Designing a minibinder against a glutaredoxin domain-containing protein

The target is a eukaryotic glutaredoxin domain-containing protein.

Target sequence: MALAKAKDLVANDPVCVFSKSYCPYCKQVKQLLQSLGVKFKAVELDQESDGGELQAALAEWTGQRTVPNVFIGGQHIGGCDSTVAKHKEGQLVPLLQQAKAL

Starting binder: SVTIRQLIDAIEASLVDMREDLKDEPEDKKDLMRKAIRKYEKYFRLLKKVSKKNGGDEDDEGLNPEQRKIVRRAKKFYKKDKPKLYEKMERQ

Backbone model:
């Protein structure tokens, strides 16, 4: 149930950020995407009744339990550091364009 | 409206979750997470004091002005971070 839901969210949204509202690194990723004008889906795991099950499913599926947990065009990007690094290297905008998020 | 008991329970649940997440953070990223945890811990302690002095009162009735300020600030803090959960508590 939770794994299938996580895969559906990732497949149906060009940019999907699994997030927690208190998390400063989640805020950094959201701010970066907003500054680029990107439409993204933020799933606030700490505000969802099944958030814990989703987080566990993401960990099993991707090897990453931490938030932010970022997907672009169905591709697992990683966390805050990975997303920021791709942007600094000029790789983030092309990925967003390929996913039709820009 | 949101009761003091509801808010205490919500903050406690948040702290449990935050502390579990902290375990998985790399050491160089833990300091910002600890700061967020300390803010929640501060309000938890303050609200527990207000509740204890009022015999476990479930609402704002009977609070002195200082206690009302504490409860108001805690509500504002939690609502800013977790507006969806706050709205759900208000409906109960």
């Amino acid at each position: 149930m939770a794994l299938a839901k996580a895969k559906d969210l990732v497949a149906n949204d060009p940019v999907c950020v699994f997030s927690k509202s208190y998390c400063p690194y989640c805020k950094q990723v959201k701010q970066l995407l907003q500054s680029l004008g990107v439409k993204f889906k933020a799933v606030e795991l700490d505000q969802e009744s099944d958030g814990g099950e989703l987080q566990a499913a993401l960990a099993e599926w991707t090897g990453q339990r931490t938030v932010p947990n970022v997907f672009i065009g169905g591709q697992h990007i990683g966390g805050c550091d990975s997303t920021v690094a791709k942007h600094k290297e000029g790789q983030l905008v092309p990925l967003l364009q390929q996913a039709k998020a820009l | 409206s949101v009761t003091i008991r509801q808010l205490i329970d919500a903050i406690e649940a948040s702290l449990v979750d935050m502390r579990e997440d902290l375990k998985d953070e790399p050491e160089d990223k833990k300091d910002l997470m600890r700061k967020a945890i300390r803010k929640y811990e501060k309000y938890f302690r303050l609200l527990k004091k207000v509740s204890k002095k009022n015999g476990g009162d479930e609402d704002d009735e009977g609070l002195n002005p200082e206690q009302r300020k504490i409860v108001r600030r805690a509500k504002k803090f939690y609502k800013k971070d977790k507006p969806k959960l706050y709205e759900k508590m208000e409906r109960q």

The structures and binding effects described here all come from computation, and none has been measured.

Round 1 tries L32K+K82M, which is predicted to diminish binding. The binder's Lys32 rests against target Pro24 and Tyr25 as leucine did, but brings a charge to those rings. Binder Met82 lies against target Ser21, giving up lysine's salt bridge to target Asp46. Either change could be responsible, and the starting design remains the parent sequence, the best so far.

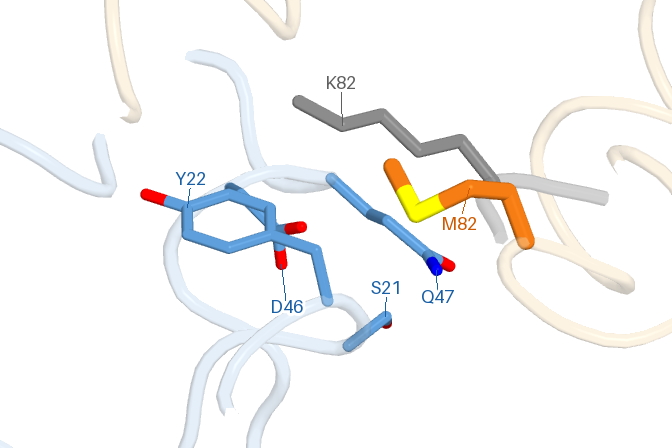
K82M is shown with the old side chain gray, the new one orange, and target Ser21, Tyr22, Asp46 and Gln47 blue. Here and below, any dashes link polar atoms that lie close in one sampled model; a bond that most other predictions lack is treated as absent in the text.

In round 2, D17E+E25D is expected to hurt. Binder Glu17 keeps the salt bridge to target Lys20 but also reaches target Tyr22 and Asp46, possibly bringing like charges too close. Binder position 25 only grazes the target with either acid, and binder Asp21 loses its hydrogen bond to target Gln55. The pair is dropped.

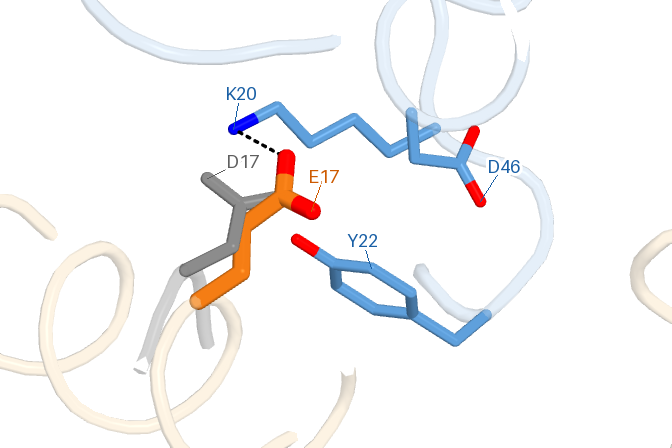
D17E is shown with target Lys20, Tyr22 and Asp46.

Round 3, M18F+K82N, is predicted to leave binding about the same. In the binder's first helix, Phe18 leans on target Tyr22 as methionine did. Binder Asn82 forfeits the salt bridge to target Asp46, while binder Asp17 gains a hydrogen bond to target Tyr22. These and other shifts may cancel out, and the parent sequence stands.

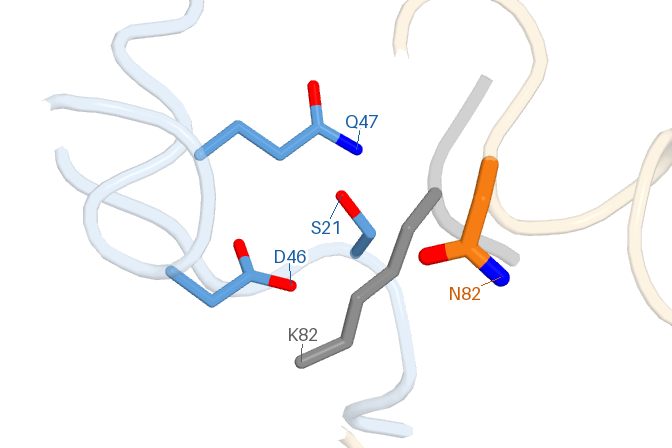
K82N is shown with target Ser21, Asp46 and Gln47.

D81Y, in round 4, brings a predicted loss and is discarded. In the binder's third helix, Tyr81 retains aspartate's backbone hydrogen bond to target Ser21, settles against that residue and adds a backbone bond to target Gln47. These contacts do not explain the loss.

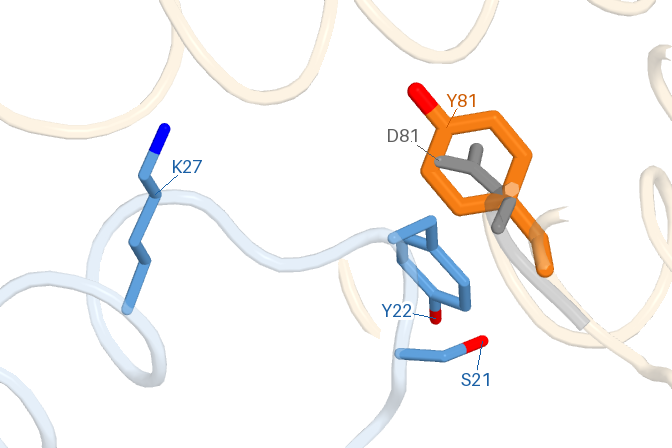
D81Y is shown with target Ser21, Tyr22 and Lys27.

Round 5 introduces K29I+K82R, and the variant is expected to be a far weaker binder. In the parent sequence, the loop residues Lys29 and Lys82 form salt bridges to target Asp81 and Asp46, respectively. Isoleucine cannot pair with an acid, which makes it a suspect, but the variant has no reliable placement on the target and the substitutions cannot be judged separately. Neither is kept.

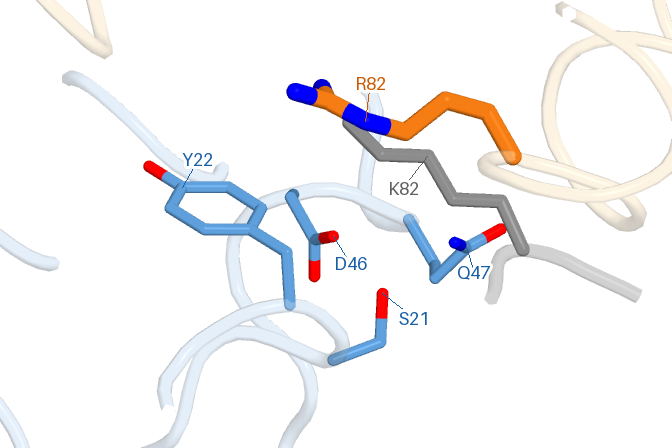
K82R is shown with target Ser21, Tyr22, Asp46 and Gln47.

Round 6 tests D17M+E25Y, which is predicted to boost binding. Binder Met17 gives up the salt bridge to target Lys20 but lies against both it and target Asp46, perhaps suiting that mixed-charge patch by being neutral. In the loop after the binder's first helix, Tyr25 replaces a loosely engaged glutamate, pressing against target Thr66 and hydrogen bonding to the backbone of target Val67. Either could contribute, and both enter the parent sequence.

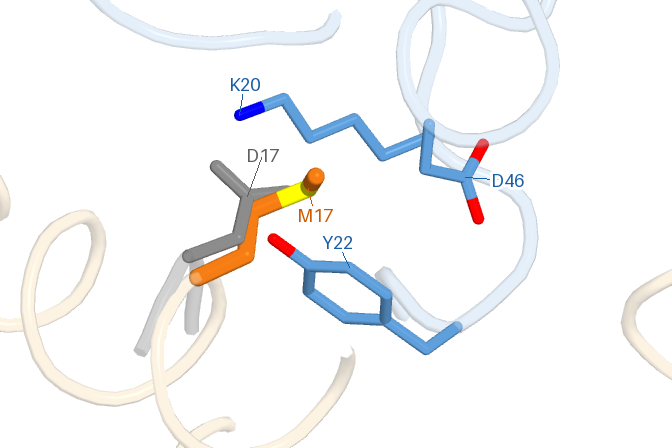
D17M is shown with target Lys20, Tyr22 and Asp46.

With Y25Q+K84E, round 7 gives a large predicted loss, and the complex cannot be modelled with confidence. The binder loses the tyrosine that met target Thr66 and Val67. It also reverses the charge of its fourth-helix Lys84, the salt-bridge partner of target Glu48, so repulsion may add to the cost. The parent sequence is retained.

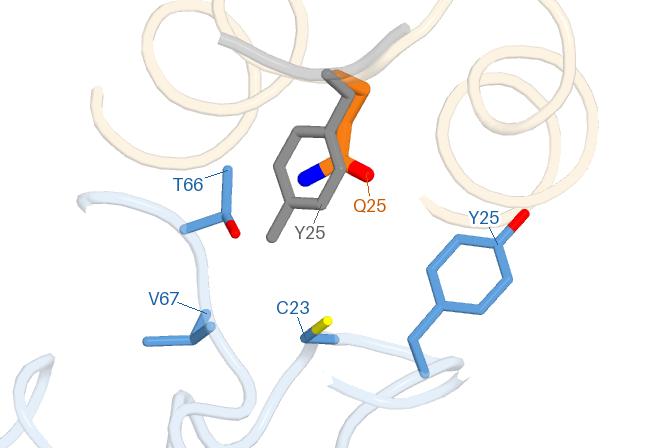
Y25Q is shown with target Cys23, Tyr25, Thr66 and Val67.

In round 8, K82Q+K84Q is expected to help. Binder Gln82 leaves target Asp46 and Gln47 to nestle against target Ser21 and Tyr22, hydrogen bonding to the serine. Binder Gln84 merely brushes target Gln47, while binder Tyr25 and Met33 gain contact with target Tyr25 and Cys23, respectively. This adjusted fit seems to outweigh the lysines' lost salt bridges, and both glutamines are carried forward.

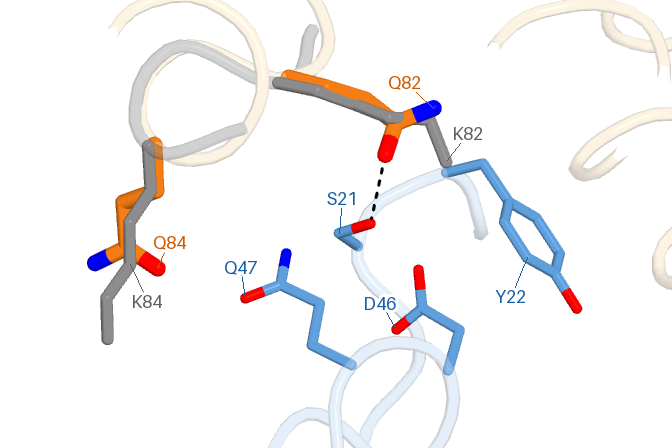
K82Q+K84Q is shown with target Ser21, Tyr22, Asp46 and Gln47, the old binder overlaid on the new pose.

Round 9, M18Y+D21W, is predicted to be very harmful and yields no dependable bound structure. In the parent sequence, Asp21 forms a salt bridge to target Lys20 and a hydrogen bond to target Tyr22, which binder Met18 also touches. Tryptophan cannot supply that charge, and the two bulky rings may crowd the site. Both are rejected.

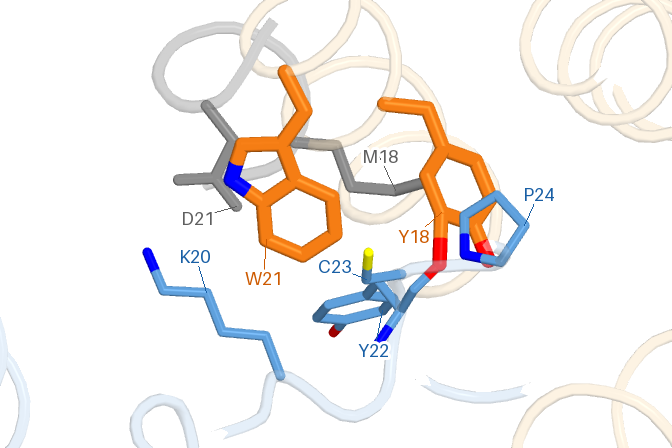
M18Y+D21W is shown with target Lys20, Tyr22, Cys23 and Pro24.

Round 10's D24N is predicted to be harmless, though no improvement, so the parent sequence keeps aspartate. In the binder's first helix, the similarly sized Asn24 sits against target Arg65 as Asp24 did, suggesting that the charge matters little here.

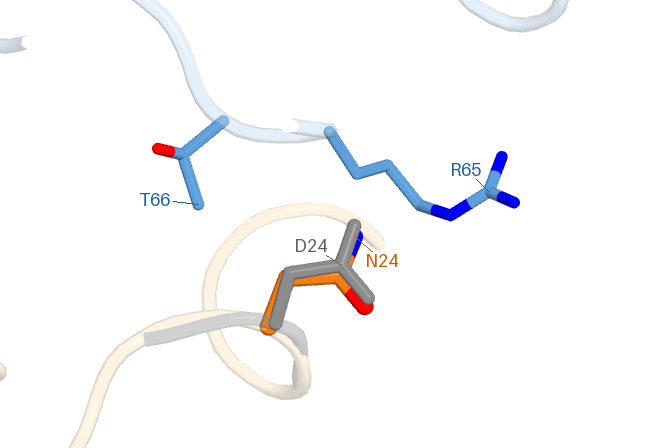
D24N is shown with target Arg65 and Thr66.

Round 11 restores two starting residues with Y25E+Q82K, which is predicted to diminish binding sharply. Binder Glu25 only skims target Tyr25, Thr66 and Val67, lacking tyrosine's hydrogen bond to the Val67 backbone. Binder Lys82 recovers its salt bridge to target Asp46 but loses glutamine's hydrogen bond to target Ser21. The bridge apparently cannot offset these losses, and the pair is set aside.

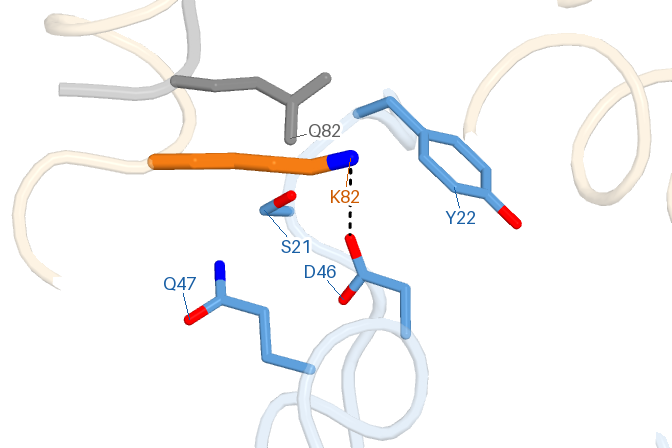
Q82K is shown with target Ser21, Tyr22, Asp46 and Gln47.

Y78L, in round 12, is a predicted gain and joins the parent sequence. Neither residue at this position in the binder's third helix makes lasting contact with the target, and binder Gln82 even loses its hydrogen bond to target Ser21. The contacts leave the gain unexplained, although an effect on the binder's own fold is possible.

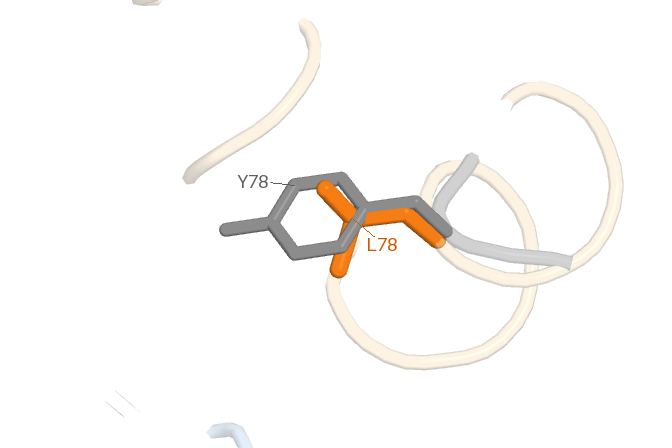
Y78L is shown with no target residue near enough to draw.

Round 13 makes Y25Q alone, which is expected to hurt. The binder's glutamine hardly reaches target Tyr25 and Thr66, where the aromatic ring lay, and the hydrogen bond to the backbone of target Val67 disappears. Tyrosine's broad ring and hydroxyl therefore appear useful in their own right, and it stays.

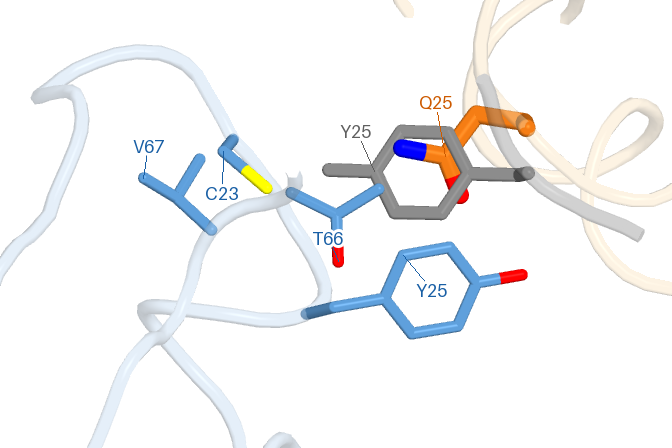
Y25Q is shown with target Cys23, Tyr25, Thr66 and Val67.

In round 14, D21I produces a large predicted loss, with no trustworthy bound arrangement. Isoleucine's side chain can reproduce neither binder Asp21's salt bridge to target Lys20 nor its hydrogen bond to target Tyr22. Unlike round 9, this isolates the position and suggests that these polar links anchor the binder. Aspartate is kept.

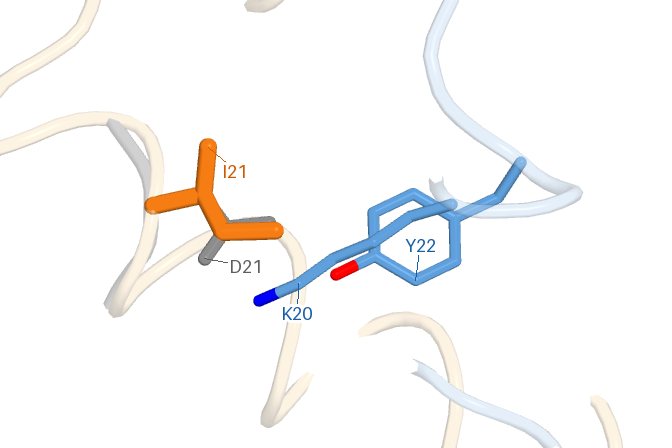
D21I is shown with target Lys20 and Tyr22, the variant overlaid on the earlier design's pose.

Round 15 combines M17R+M18T, giving what is expected to be a weaker binder. Binder Arg17 still meets target Tyr22 but, despite its positive charge, loses methionine's contact with target Asp46. The binder's shorter Thr18 scarcely reaches target Tyr22. Reduced nonpolar contact is a plausible cause, and both methionines remain.

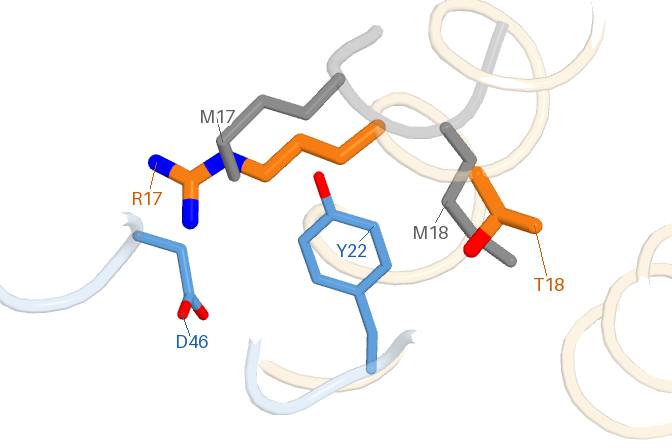
M17R+M18T is shown with target Tyr22 and Asp46.

Round 16 takes L32K by itself, and it is predicted to be very harmful. In the binder's second helix, Lys32 stays against target Pro24 and Tyr25 and adds a hydrogen bond to target Gln28. However, binder Met33 loses its packing and backbone hydrogen bond with target Tyr25, and binder Ala36 parts from target Pro24. Lysine may unsettle this largely nonpolar patch, and leucine is retained.

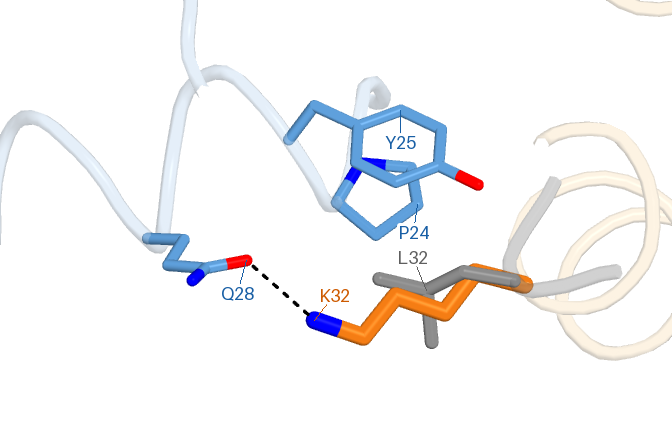
L32K is shown with target Pro24, Tyr25 and Gln28.

The best design carries D17M+E25Y+Y78L+K82Q+K84Q. It has a confidently modelled interface and is expected to be a far stronger binder than the starting design.

Final binder: SVTIRQLIDAIEASLVMMREDLKDYPEDKKDLMRKAIRKYEKYFRLLKKVSKKNGGDEDDEGLNPEQRKIVRRAKKFLKKDQPQLYEKMERQ

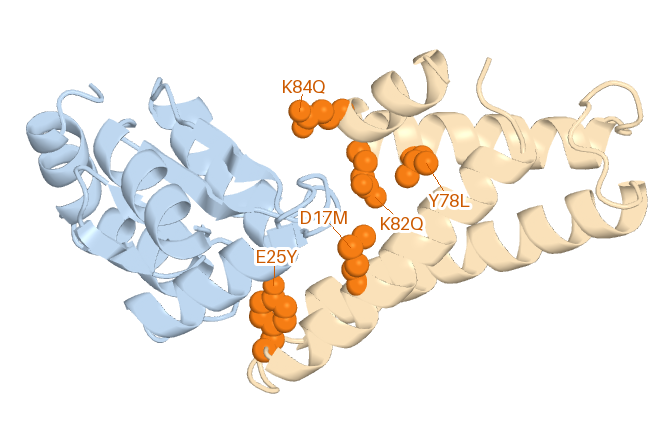
The whole final complex is shown with the target pale blue, the binder pale orange, and side chains that differ from the start as orange spheres.

The predictions favor a binder that covers target Tyr22, Pro24 and Tyr25 with largely nonpolar side chains and adds well-placed polar links. Single substitutions give the clearest support to three binder residues at the interface: acidic Asp21 for target Lys20 and Tyr22, aromatic Tyr25 for target Tyr25, Thr66 and the Val67 backbone, and hydrophobic Leu32 for target Pro24 and Tyr25. Binder Met33 and Ala36 extend that last patch in the model, and leucine is preferred to tyrosine at binder position 78, away from the contacts.

Paired substitutions more tentatively favor binder Met17 and a sizeable nonpolar residue at 18 beside target Tyr22, binder Lys29 opposite target Asp81, and neutral glutamines at binder positions 82 and 84. Binder position 24 accepts aspartate or asparagine. In the binder, the predictions disfavor a hydrophobic residue at 21, glutamine or glutamate at 25, lysine at 32 and tyrosine at 81. They also suggest that an extra salt bridge or hydrogen bond is a poor trade when the surrounding packing suffers.